# Reshaping an antibody interface with a DUF2726 protein

A lysine in a target loop, touched by a cluster of antibody residues, was the most distinctive feature of this site. The target was a DUF2726 domain-containing protein from Gilliamella apicola, and the binder was an antibody Fv. All structures and binding effects described here were computed, not measured.

Target sequence: MTKPEQILFDRLKKAYPQENYTIGYKVALNRLVKPKHPNNKKRFELSKKIGSKSIDFVITDLSSKLLFLIELDDNSHNNQNAQKRALQKNKILENAGLKLYRFNVKSMPTVDELKVLLQNKEKSISA

Starting binder: VH: EVQLVESGGGLVQPGGSLRLSCAASGYTYGSEVANWVRQAPGKGLEWVGRILENVQIAQYSGKFKGRFTISADTSKNTAYLQMNSLRAEDTAVYYCARLDTYSDDWKLVWGQGTLVTVSS VL: DIQMTQSPSSLSASVGDRVTITCRSSQSLLIYEGEYLLEWYQQKPGKAPKLLIYKASSLESGVPSRFSGSGSGTDFTLTISSLQPEDFATYYCFQNYETPYTFGQGTKVEIK

The predicted pose of the binder on its target:
């Protein structure tokens, strides 16, 4: 776990205490989504796109219900290939109906900002 | 090359309201945070707040007690600072500063500032 | 909250002098592998702040090489190796490690 990932993990533990939540680190994407398509070739292509990818953080409740996902980006010098991979991952998760939040290490969310992710209605957070 | 233009400053009476705008140009991908910073005449720089644009969550310095609201319209690459119940001590140059996530560096890109004067 | 303490509040020096300004944070600004979220700004009257140094030691494009930043953990230094007439300004350190983001109080540099 990198230092930025450790910082975010510590903040997640404060925002989502392990008494009520589970926080997964580097969870394989194929554990979160399964390719479903009647065409064998399409199903194989989807499986290939999913098979090597992971999600930095996965937050679930105690019933293993998936609440949301977090990706922490650490390099904005990314070329077009890195941008394509991020967009592809976003689309896979969107098609599966999973909430993905993307943050940059240059502007990591605070504990209070992380708490708001489940509330969805918070327009601002007072310090 | 990102450029920021603040607008909306001017003269307002105490108790009044004013909305500042910060329009970004150059590119839009990867810009995730907008900050507002102010400087009263003869004083130092003071962080007002920020918005995480991808999740529309704002945070503020506690000094402002809910009088200020930061929002963003990502389709227009524009962040806003809504100031209500203005006081004489809110007189300052207001800067917008945005994180450029396309570059290899960690710098904020700053606008030129817009002057807000609160006086009768 | 992270407090940023800057020293000195003002200084006078001659053209050609080596100038050192210090900044101390109330907690570590380390993000990873020797990188610290600490910036140095120069500001002249009536102008927006100008970035000099980011990540504690990285020189911004177009900034003269006489400016350098150093330090680690909680203690950081801006150095001007040979002060020039155009370096009359107020200098600020700034942390963007966690909110609320905070500036040092500033150091006014005056040339004798």
């Amino acid at each position: 776990m990198t230092k930025p990932e450790q910082i975010l993990f510590d903040r997640l533990k404060k925002a989502y205490p392990q008494e009520n939540y589970t926080i997964g680190y580097k969870v394989a994407l194929n554990r979160l989504v399964k390719p479903k398509h009647p065409n064998n070739k399409k199903r194989f292509e989807l499986s290939k796109k999913i098979g090597s990818k992971s999600i930095d953080f996965v937050i679930t409740d105690l019933s293993s219900k998936l609440l949301f996902l977090i990706e922490l980006d650490d390099n904005s010098h990314n070329n077009q290939n890195a941008q394509k991979r991020a967009l592809q991952k976003n689309k896979i998760l969107e098609n599966a109906g999973l909430k993905l939040y993307r943050f940059n290490v240059k502007s990591m969310p605070t504990v209070d900002e992380l708490k708001v992710l489940l509330q969805n209605k918070e327009k601002s957070i007072s310090a | 090359e990102v450029q920021l233009v603040e607008s909306g400053g001017g003269l307002v009476q105490p108790g009044g309201s004013l909305r500042l705008s910060c329009a970004a140009s150059g590119y839009t991908y990867g810009s995730e945070v907008a900050n507002w910073v102010r400087q009263a005449p003869g004083k130092g720089l003071e962080w007002v707040g920020r918005i995480l644009e991808n999740v529309q969550i704002a945070q503020y310095s506690g000094k402002f007690k809910g009088r200020f609201t930061i929002s963003a319209d990502t389709s227009k690459n524009t962040a806003y600072l809504q100031m209500n119940s203005l006081r004489a001590e809110d007189t300052a140059v207001y800067y917008c500063a945005r994180l450029d996530t396309y570059s290899d560096d960690w710098k904020l890109v700053w606008g030129q500032g817009t002057l807000v004067t609160v006086s009768s | 909250d992270i407090q940023m303490t800057q020293s000195p509040s003002s200084l006078s020096a001659s053209v050609g002098d080596r100038v050192t300004i210090t900044c101390r944070s109330s907690q570590s600004l380390l993000i990873y592998e020797g990188e610290y979220l600490l910036e140095w700004y120069q500001q002249k009257p009536g102008k927006a702040p100008k970035l000099l140094i980011y990540k504690a030691s990285s020189l911004e494009s177009g900034v003269p090489s006489r400016f350098s930043g150093s330090g680690s953990g909680t203690d950081f230094t801006l150095t001007i190796s040979s002060l020039q007439p155009e370096d009359f300004a107020t200098y600020y350190c700034f942390q963007n490690y966690e909110t609320p983001y905070t500036f040092g109080q500033g150091t006014k540099v005056e040339i004798k």

Binder residues carry HC (heavy chain) or LC (light chain); unprefixed residues belong to the target. Numbering is sequential along each chain.

Initially, the third HC loop surrounded that lysine, Lys106, the second HC loop covered Phe103 and Glu113, and the LC met the helix bearing Pro4 and Ile7. Each variant was made from, and compared with, the best design so far, called the parent sequence. Replacements were carried forward only where stated.

## Variant 1: LC leucine 30 to tyrosine

Tyrosine replaced LC Leu30, which grazed Lys3 and Ile7. Computed binding went down. No reliable pose emerged, so crowding by the larger ring was only a possible explanation.

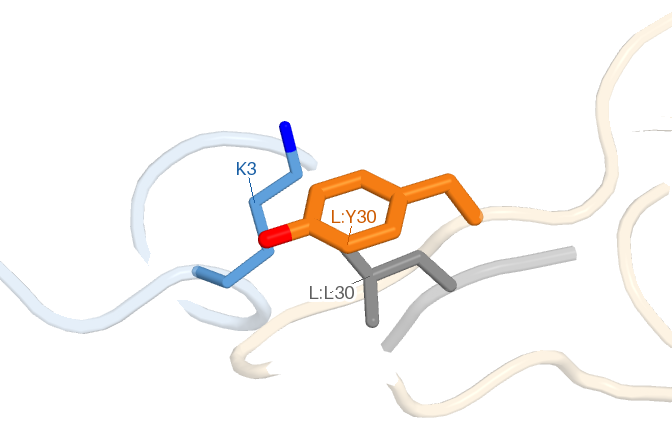
LC leucine 30 to tyrosine, overlaid on the parent pose near Lys3, with the old side chain gray, the new one orange and target residues blue. These views use one predicted model apiece and draw its polar contacts as dashes; the text goes by what most predictions agree on, which may be fewer bonds.

## Variant 2: HC serine 103 to aspartate and LC leucine 30 to valine

HC Ser103, whose backbone hydrogen-bonded to Lys106, became aspartate, while LC Leu30, beside Lys3 and Ile7, became valine. The pair was predicted to be strongly deleterious. The binder could not be placed confidently, and the added charge could not be judged apart from the shortened side chain.

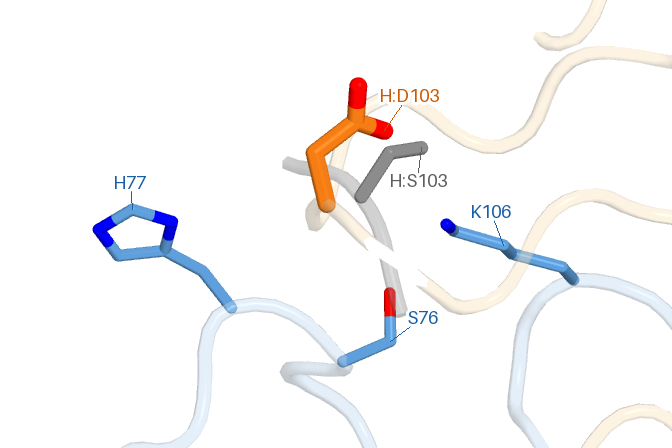
HC serine 103 to aspartate, overlaid on the parent pose near Ser76, His77 and Lys106.

## Variant 3: LC isoleucine 31 to leucine

LC Ile31, resting against Pro4, was exchanged for its isomer leucine. This variant came out far behind in the prediction, with no dependable pose. Side-chain branching apparently mattered here, at least in this parent sequence.

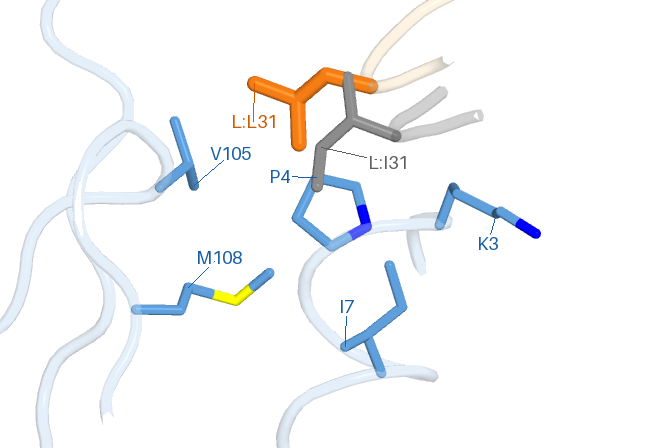
LC isoleucine 31 to leucine, with Lys3, Pro4, Ile7, Val105 and Met108.

## Variant 4: HC leucine 52 to isoleucine

Isoleucine replaced HC Leu52, which nestled against Phe103, Pro109 and Glu113. The modelled interface deteriorated. Isoleucine kept only Phe103, while HC Arg50 lost its hydrogen bond to the Met108 backbone, HC Val55 left Leu117 and HC Gln59 stopped packing against Thr110. Branching nearer the backbone may have unsettled the loop, and new contacts with Ala127 did not compensate.

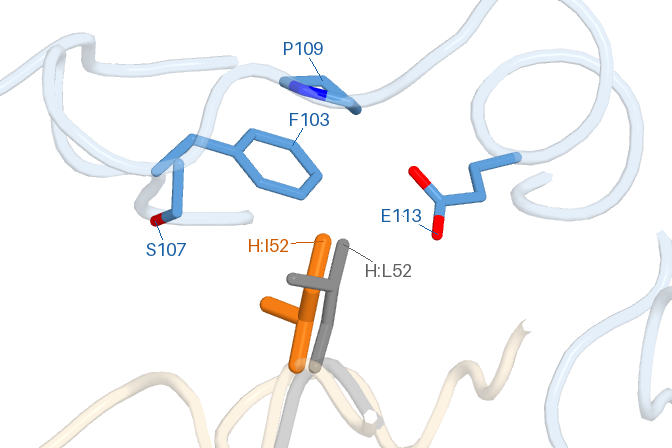
HC leucine 52 to isoleucine, with Phe103, Ser107, Pro109 and Glu113.

## Variant 5: LC leucine 37 to valine

LC Leu37, in light contact with Val105, was shortened to valine. The replacement was predicted to be deleterious. The pose was uncertain, but valine may have lacked the reach to fill this space.

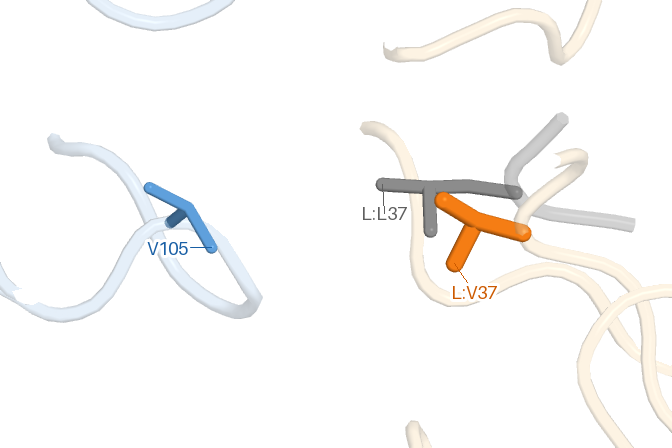
LC leucine 37 to valine, beside Val105.

## Variant 6: LC tyrosine 32 to aspartate

Aspartate replaced LC Tyr32, which lay against Pro4. Computed binding went down sharply, and no credible pose remained. Aromatic rings pair well with proline, and a small carboxylate probably could not supply that surface.

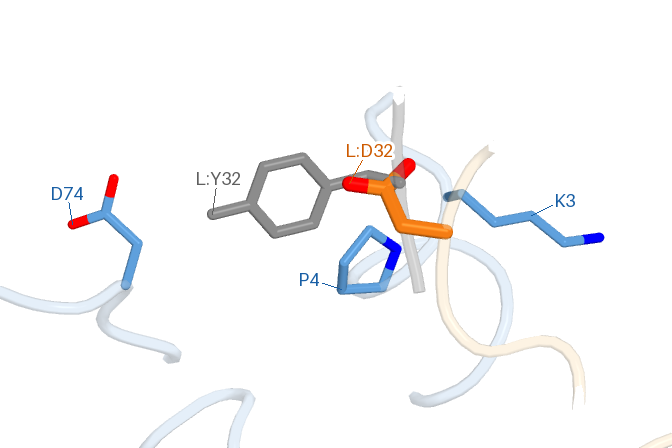
LC tyrosine 32 to aspartate, with Lys3, Pro4 and Asp74.

## Variant 7: HC tyrosine 29 to leucine

HC Tyr29, which brushed Gln83, became leucine. This was predicted to be neutral. Leucine touched Gln83 just as lightly, suggesting that the ring contributed little. Elsewhere, HC Trp106 met Asp74 and gained a backbone hydrogen bond to Lys106, while HC Asp100 lost its own.

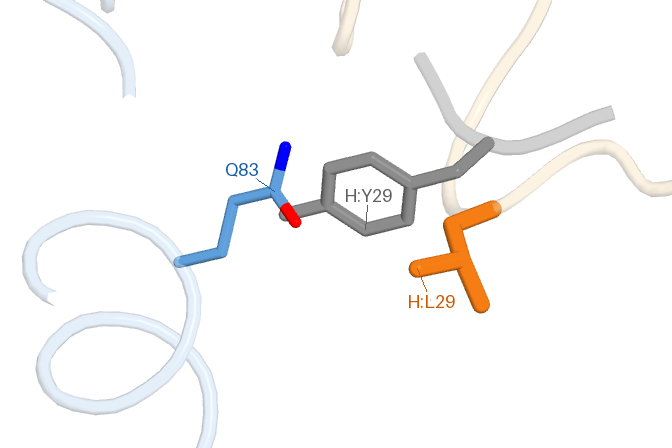
HC tyrosine 29 to leucine, beside Gln83.

## Variant 8: LC isoleucine 31 to phenylalanine and LC threonine 99 to glutamine

Phenylalanine replaced LC Ile31 against Pro4, and glutamine replaced LC Thr99 against Thr110. The modelled interface deteriorated severely, leaving no trustworthy pose. Either larger side chain might have caused crowding.

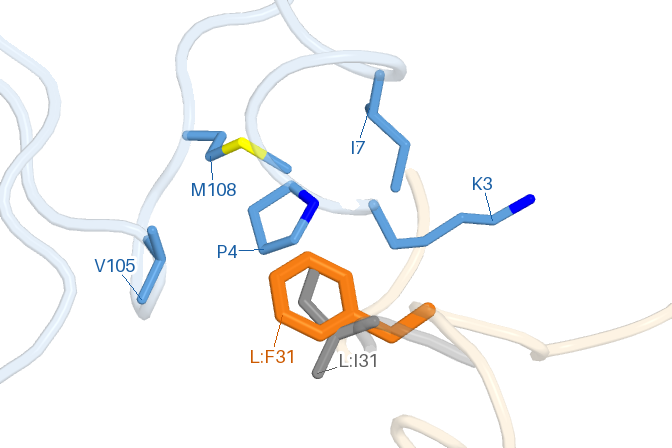
LC isoleucine 31 to phenylalanine, overlaid on the parent pose near Pro4, Ile7 and Val105.

## Variant 9: HC glutamine 59 to asparagine

HC Gln59, which hydrogen-bonded to Thr110 and leaned against it and Glu113, was shortened to asparagine. Computed binding went up, and this became the parent sequence. HC Asn59 left Thr110 and hydrogen-bonded to Glu113 while still packing against it; HC Leu52 lost its Glu113 contact. Being one methylene shorter plausibly positioned the amide better for that carboxylate.

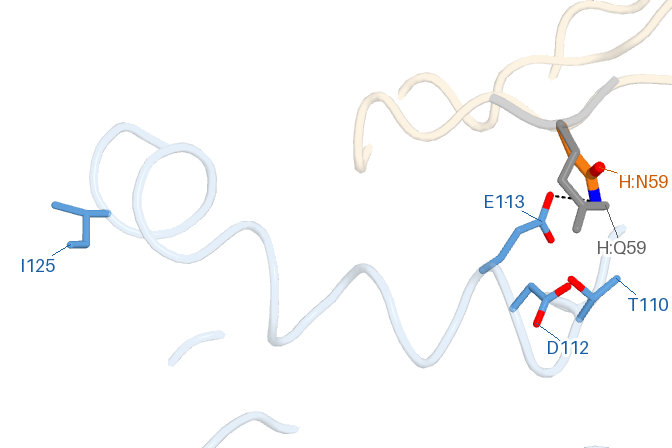
HC glutamine 59 to asparagine, with Thr110, Asp112, Glu113 and Ile125.

## Variant 10: HC arginine 50 to leucine

Leucine replaced HC Arg50, which formed a salt bridge with Glu113 and a hydrogen bond to the Met108 backbone. In the prediction, the variant fell far behind. Leucine's side chain could form neither interaction, which likely explained why no convincing complex emerged.

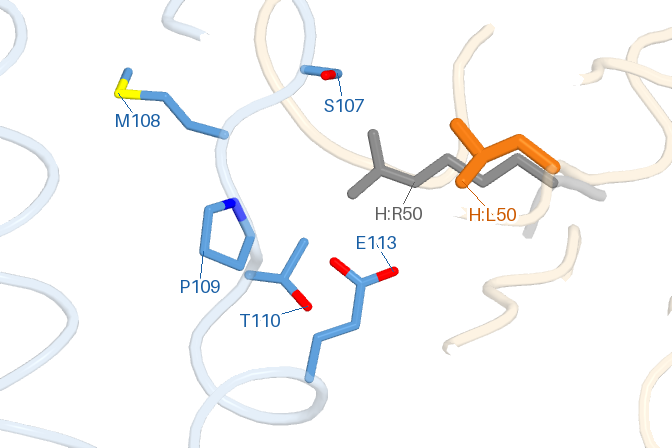
HC arginine 50 to leucine, overlaid on the parent pose near Met108, Pro109 and Glu113.

## Variant 11: LC tyrosine 101 to arginine

LC Tyr101, which only skimmed Lys106 and Ser107, became arginine. The predicted effect was highly deleterious, and the pose became unreliable. Positive charge near Lys106 may have been unfavorable, or the ring may have supported the neighboring binder loops.

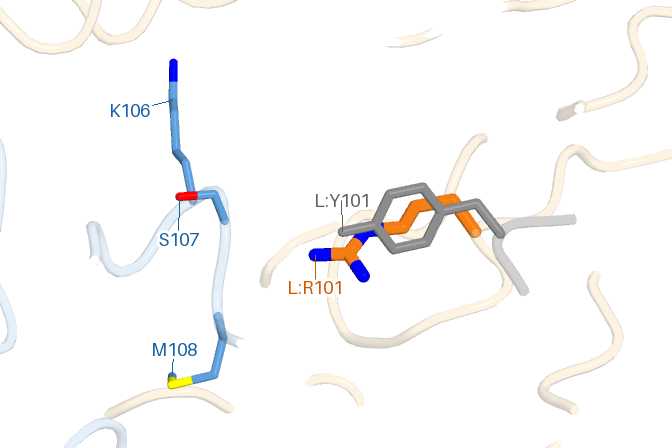
LC tyrosine 101 to arginine, with Lys106, Ser107 and Met108.

## Variant 12: HC tryptophan 106 to proline and LC isoleucine 31 to leucine

HC Trp106, lying against Val105 and Lys106, became proline, and LC Ile31, against Pro4, became leucine. Computed binding held about level. HC Pro106 met Asn75 and made a backbone hydrogen bond to Lys106, while LC Leu31 touched Pro4 and Val105. Hydrogen bonds from HC Arg50 to Met108 and HC Asp105 to Lys106 disappeared. Since the same leucine fared badly in variant 3, the proline or the inherited HC Asn59 may have offset its cost.

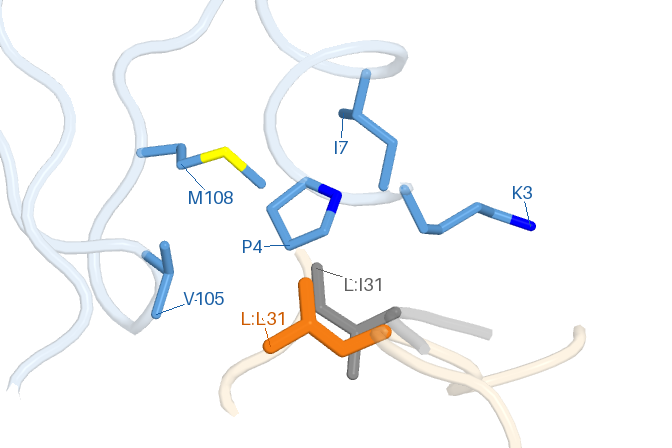
LC isoleucine 31 to leucine, among Lys3, Pro4, Ile7, Val105 and Met108.

## Variant 13: LC tyrosine 32 to tryptophan

Tryptophan replaced LC Tyr32, which in this parent sequence covered Pro4 and also hydrogen-bonded to Asp74. The variant came out behind in the prediction. The new ring touched Lys3 and Pro4, but the Asp74 bond vanished, as did the HC Asp105 backbone bond to Lys106. Together with variant 6, this suggested that both tyrosine's ring and its hydroxyl were useful.

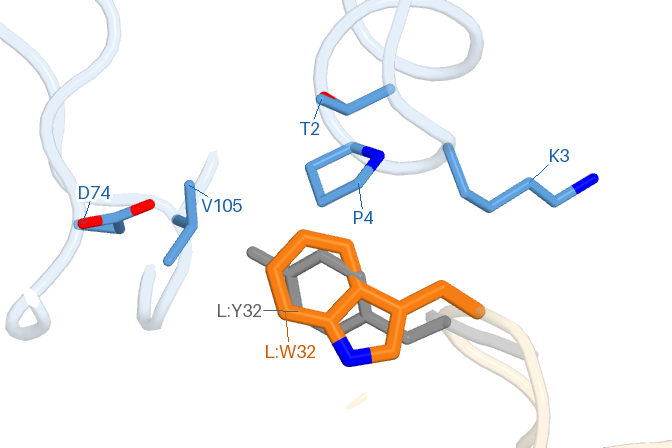
LC tyrosine 32 to tryptophan, with Lys3, Pro4 and Asp74.

## Variant 14: LC tyrosine 97 to isoleucine

LC Tyr97, which rested on Ile7, became isoleucine. The prediction was essentially a tie. Isoleucine found no lasting target contact, and the pose shifted: LC Ile31 and LC Tyr32 left Pro4, and HC Leu52 traded Phe103 for Glu113. A new salt bridge between LC Glu35 and Lys3, plus LC Tyr32 meeting Gln6, perhaps balanced the losses.

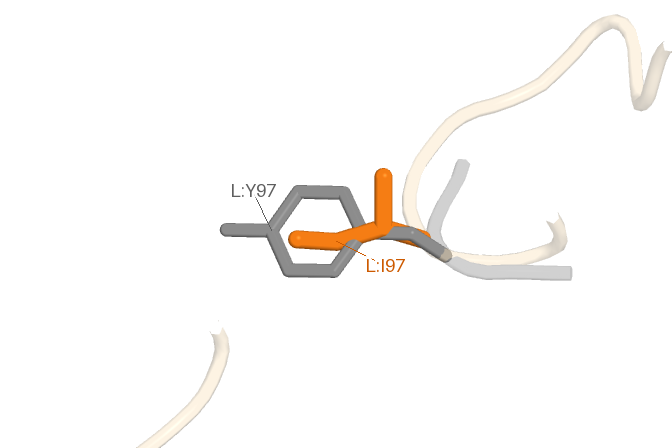
LC tyrosine 97 to isoleucine, with the parent overlaid on the new pose and no target residue close enough to draw.

## Variant 15: HC leucine 52 to valine and HC aspartate 105 to tryptophan

Valine replaced HC Leu52 against Phe103, and tryptophan replaced HC Asp105, whose backbone hydrogen-bonded to Lys106. Computed binding dropped steeply, with no well-defined pose. Valine shared the branching tried in variant 4, while tryptophan added bulk and removed negative charge near Lys106; either could have been responsible.

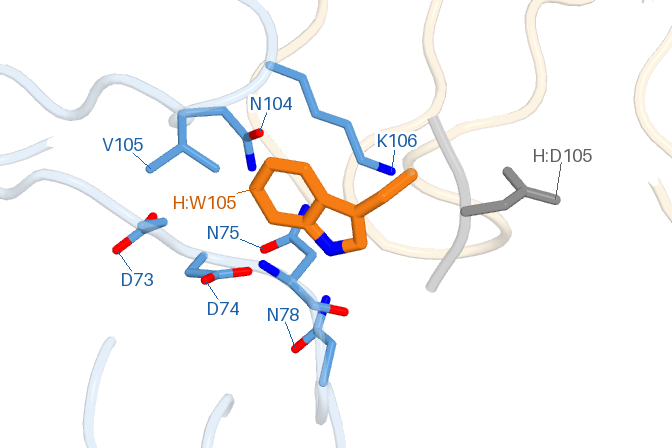
HC aspartate 105 to tryptophan, overlaid on the parent pose near Asp74, Asn75 and Lys106.

## Variant 16: HC glutamate 32 to alanine and HC tryptophan 106 to proline

HC Glu32, without a consistent target contact, became alanine, and HC Trp106, against Val105 and Lys106, became proline. The modelled interface improved, and both replacements entered the parent sequence. Alanine likewise found no stable partner. Proline again met Asn75 and bonded to Lys106 through its backbone, while HC Asp105 lost its backbone bond to that lysine. A stiffer loop or the removed charge may have helped, but neither replacement was tested alone.

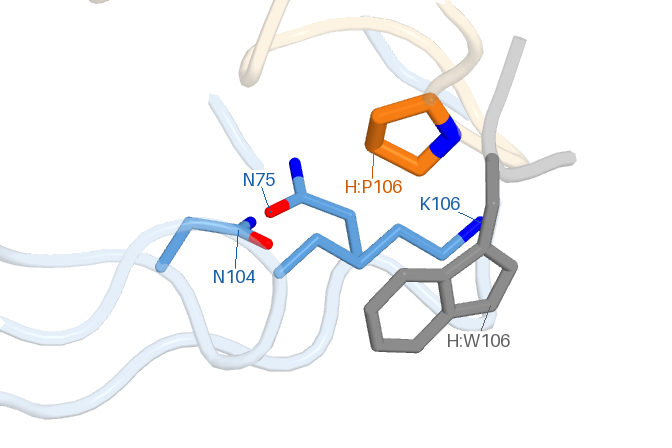
HC tryptophan 106 to proline, with the parent overlaid on the new pose near Asn75, Asn104 and Lys106.

## Variant 17: LC asparagine 96 to threonine

Threonine replaced LC Asn96, which made glancing contact with Lys106. The replacement was predicted to be beneficial and was kept. Threonine also only grazed Lys106, but LC Leu37 now packed against that lysine, suggesting an indirect gain.

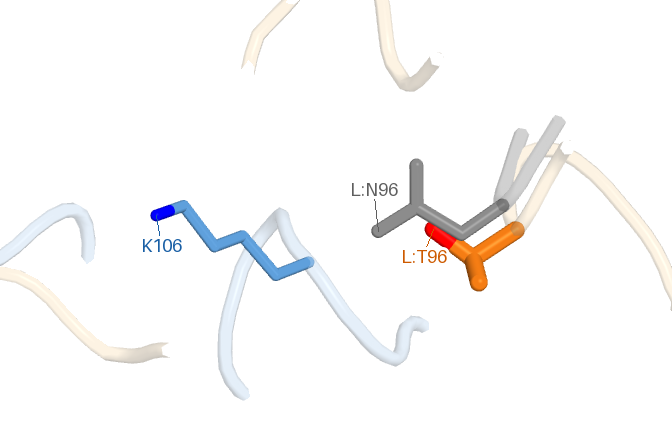
LC asparagine 96 to threonine, beside Lys106.

## The final design

Variant 17 was the best overall, far ahead of the start in predicted binding and with a confidently modelled interface. It combined HC glutamate 32 to alanine, HC glutamine 59 to asparagine, HC tryptophan 106 to proline and LC asparagine 96 to threonine.

Final binder: VH: EVQLVESGGGLVQPGGSLRLSCAASGYTYGSAVANWVRQAPGKGLEWVGRILENVQIANYSGKFKGRFTISADTSKNTAYLQMNSLRAEDTAVYYCARLDTYSDDPKLVWGQGTLVTVSS VL: DIQMTQSPSSLSASVGDRVTITCRSSQSLLIYEGEYLLEWYQQKPGKAPKLLIYKASSLESGVPSRFSGSGSGTDFTLTISSLQPEDFATYYCFQTYETPYTFGQGTKVEIK

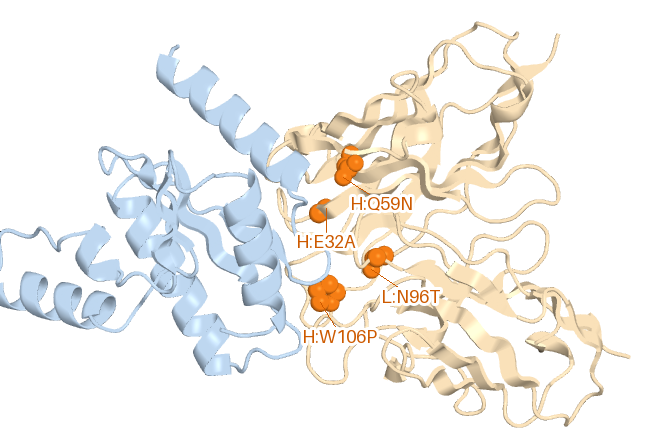
The whole final complex, with the target pale blue, the binder pale orange and side chains differing from the start as orange spheres.

## What this target wanted from a binder

The predictions favored enclosing Lys106 with complementary chemistry: a salt bridge from HC Asp105, a backbone hydrogen bond from HC Pro106, and nonpolar packing from HC Leu99 and LC Leu37. Nearby, they preferred LC Thr96 to asparagine, although LC Lys55 remained a like charge close to the lysine.

At Glu113, they favored the positive charge of HC Arg50 and the short amide of HC Asn59. Aliphatic HC Leu52, HC Val55 and HC Ile57 covered the adjoining hydrophobic patch, including Phe103, Pro109 and Leu117. At Pro4, the preferred partners were branched LC Ile31 and aromatic LC Tyr32.

The predictions argued against leucine in place of HC Arg50, beta-branched replacements for HC Leu52, aspartate or tryptophan for LC Tyr32, and, depending on context, changes to LC Ile31. Light contact did not make a position free to vary: HC Tyr29 tolerated leucine, but tyrosine for LC Leu30, valine for LC Leu37 and arginine for LC Tyr101 each lowered computed binding.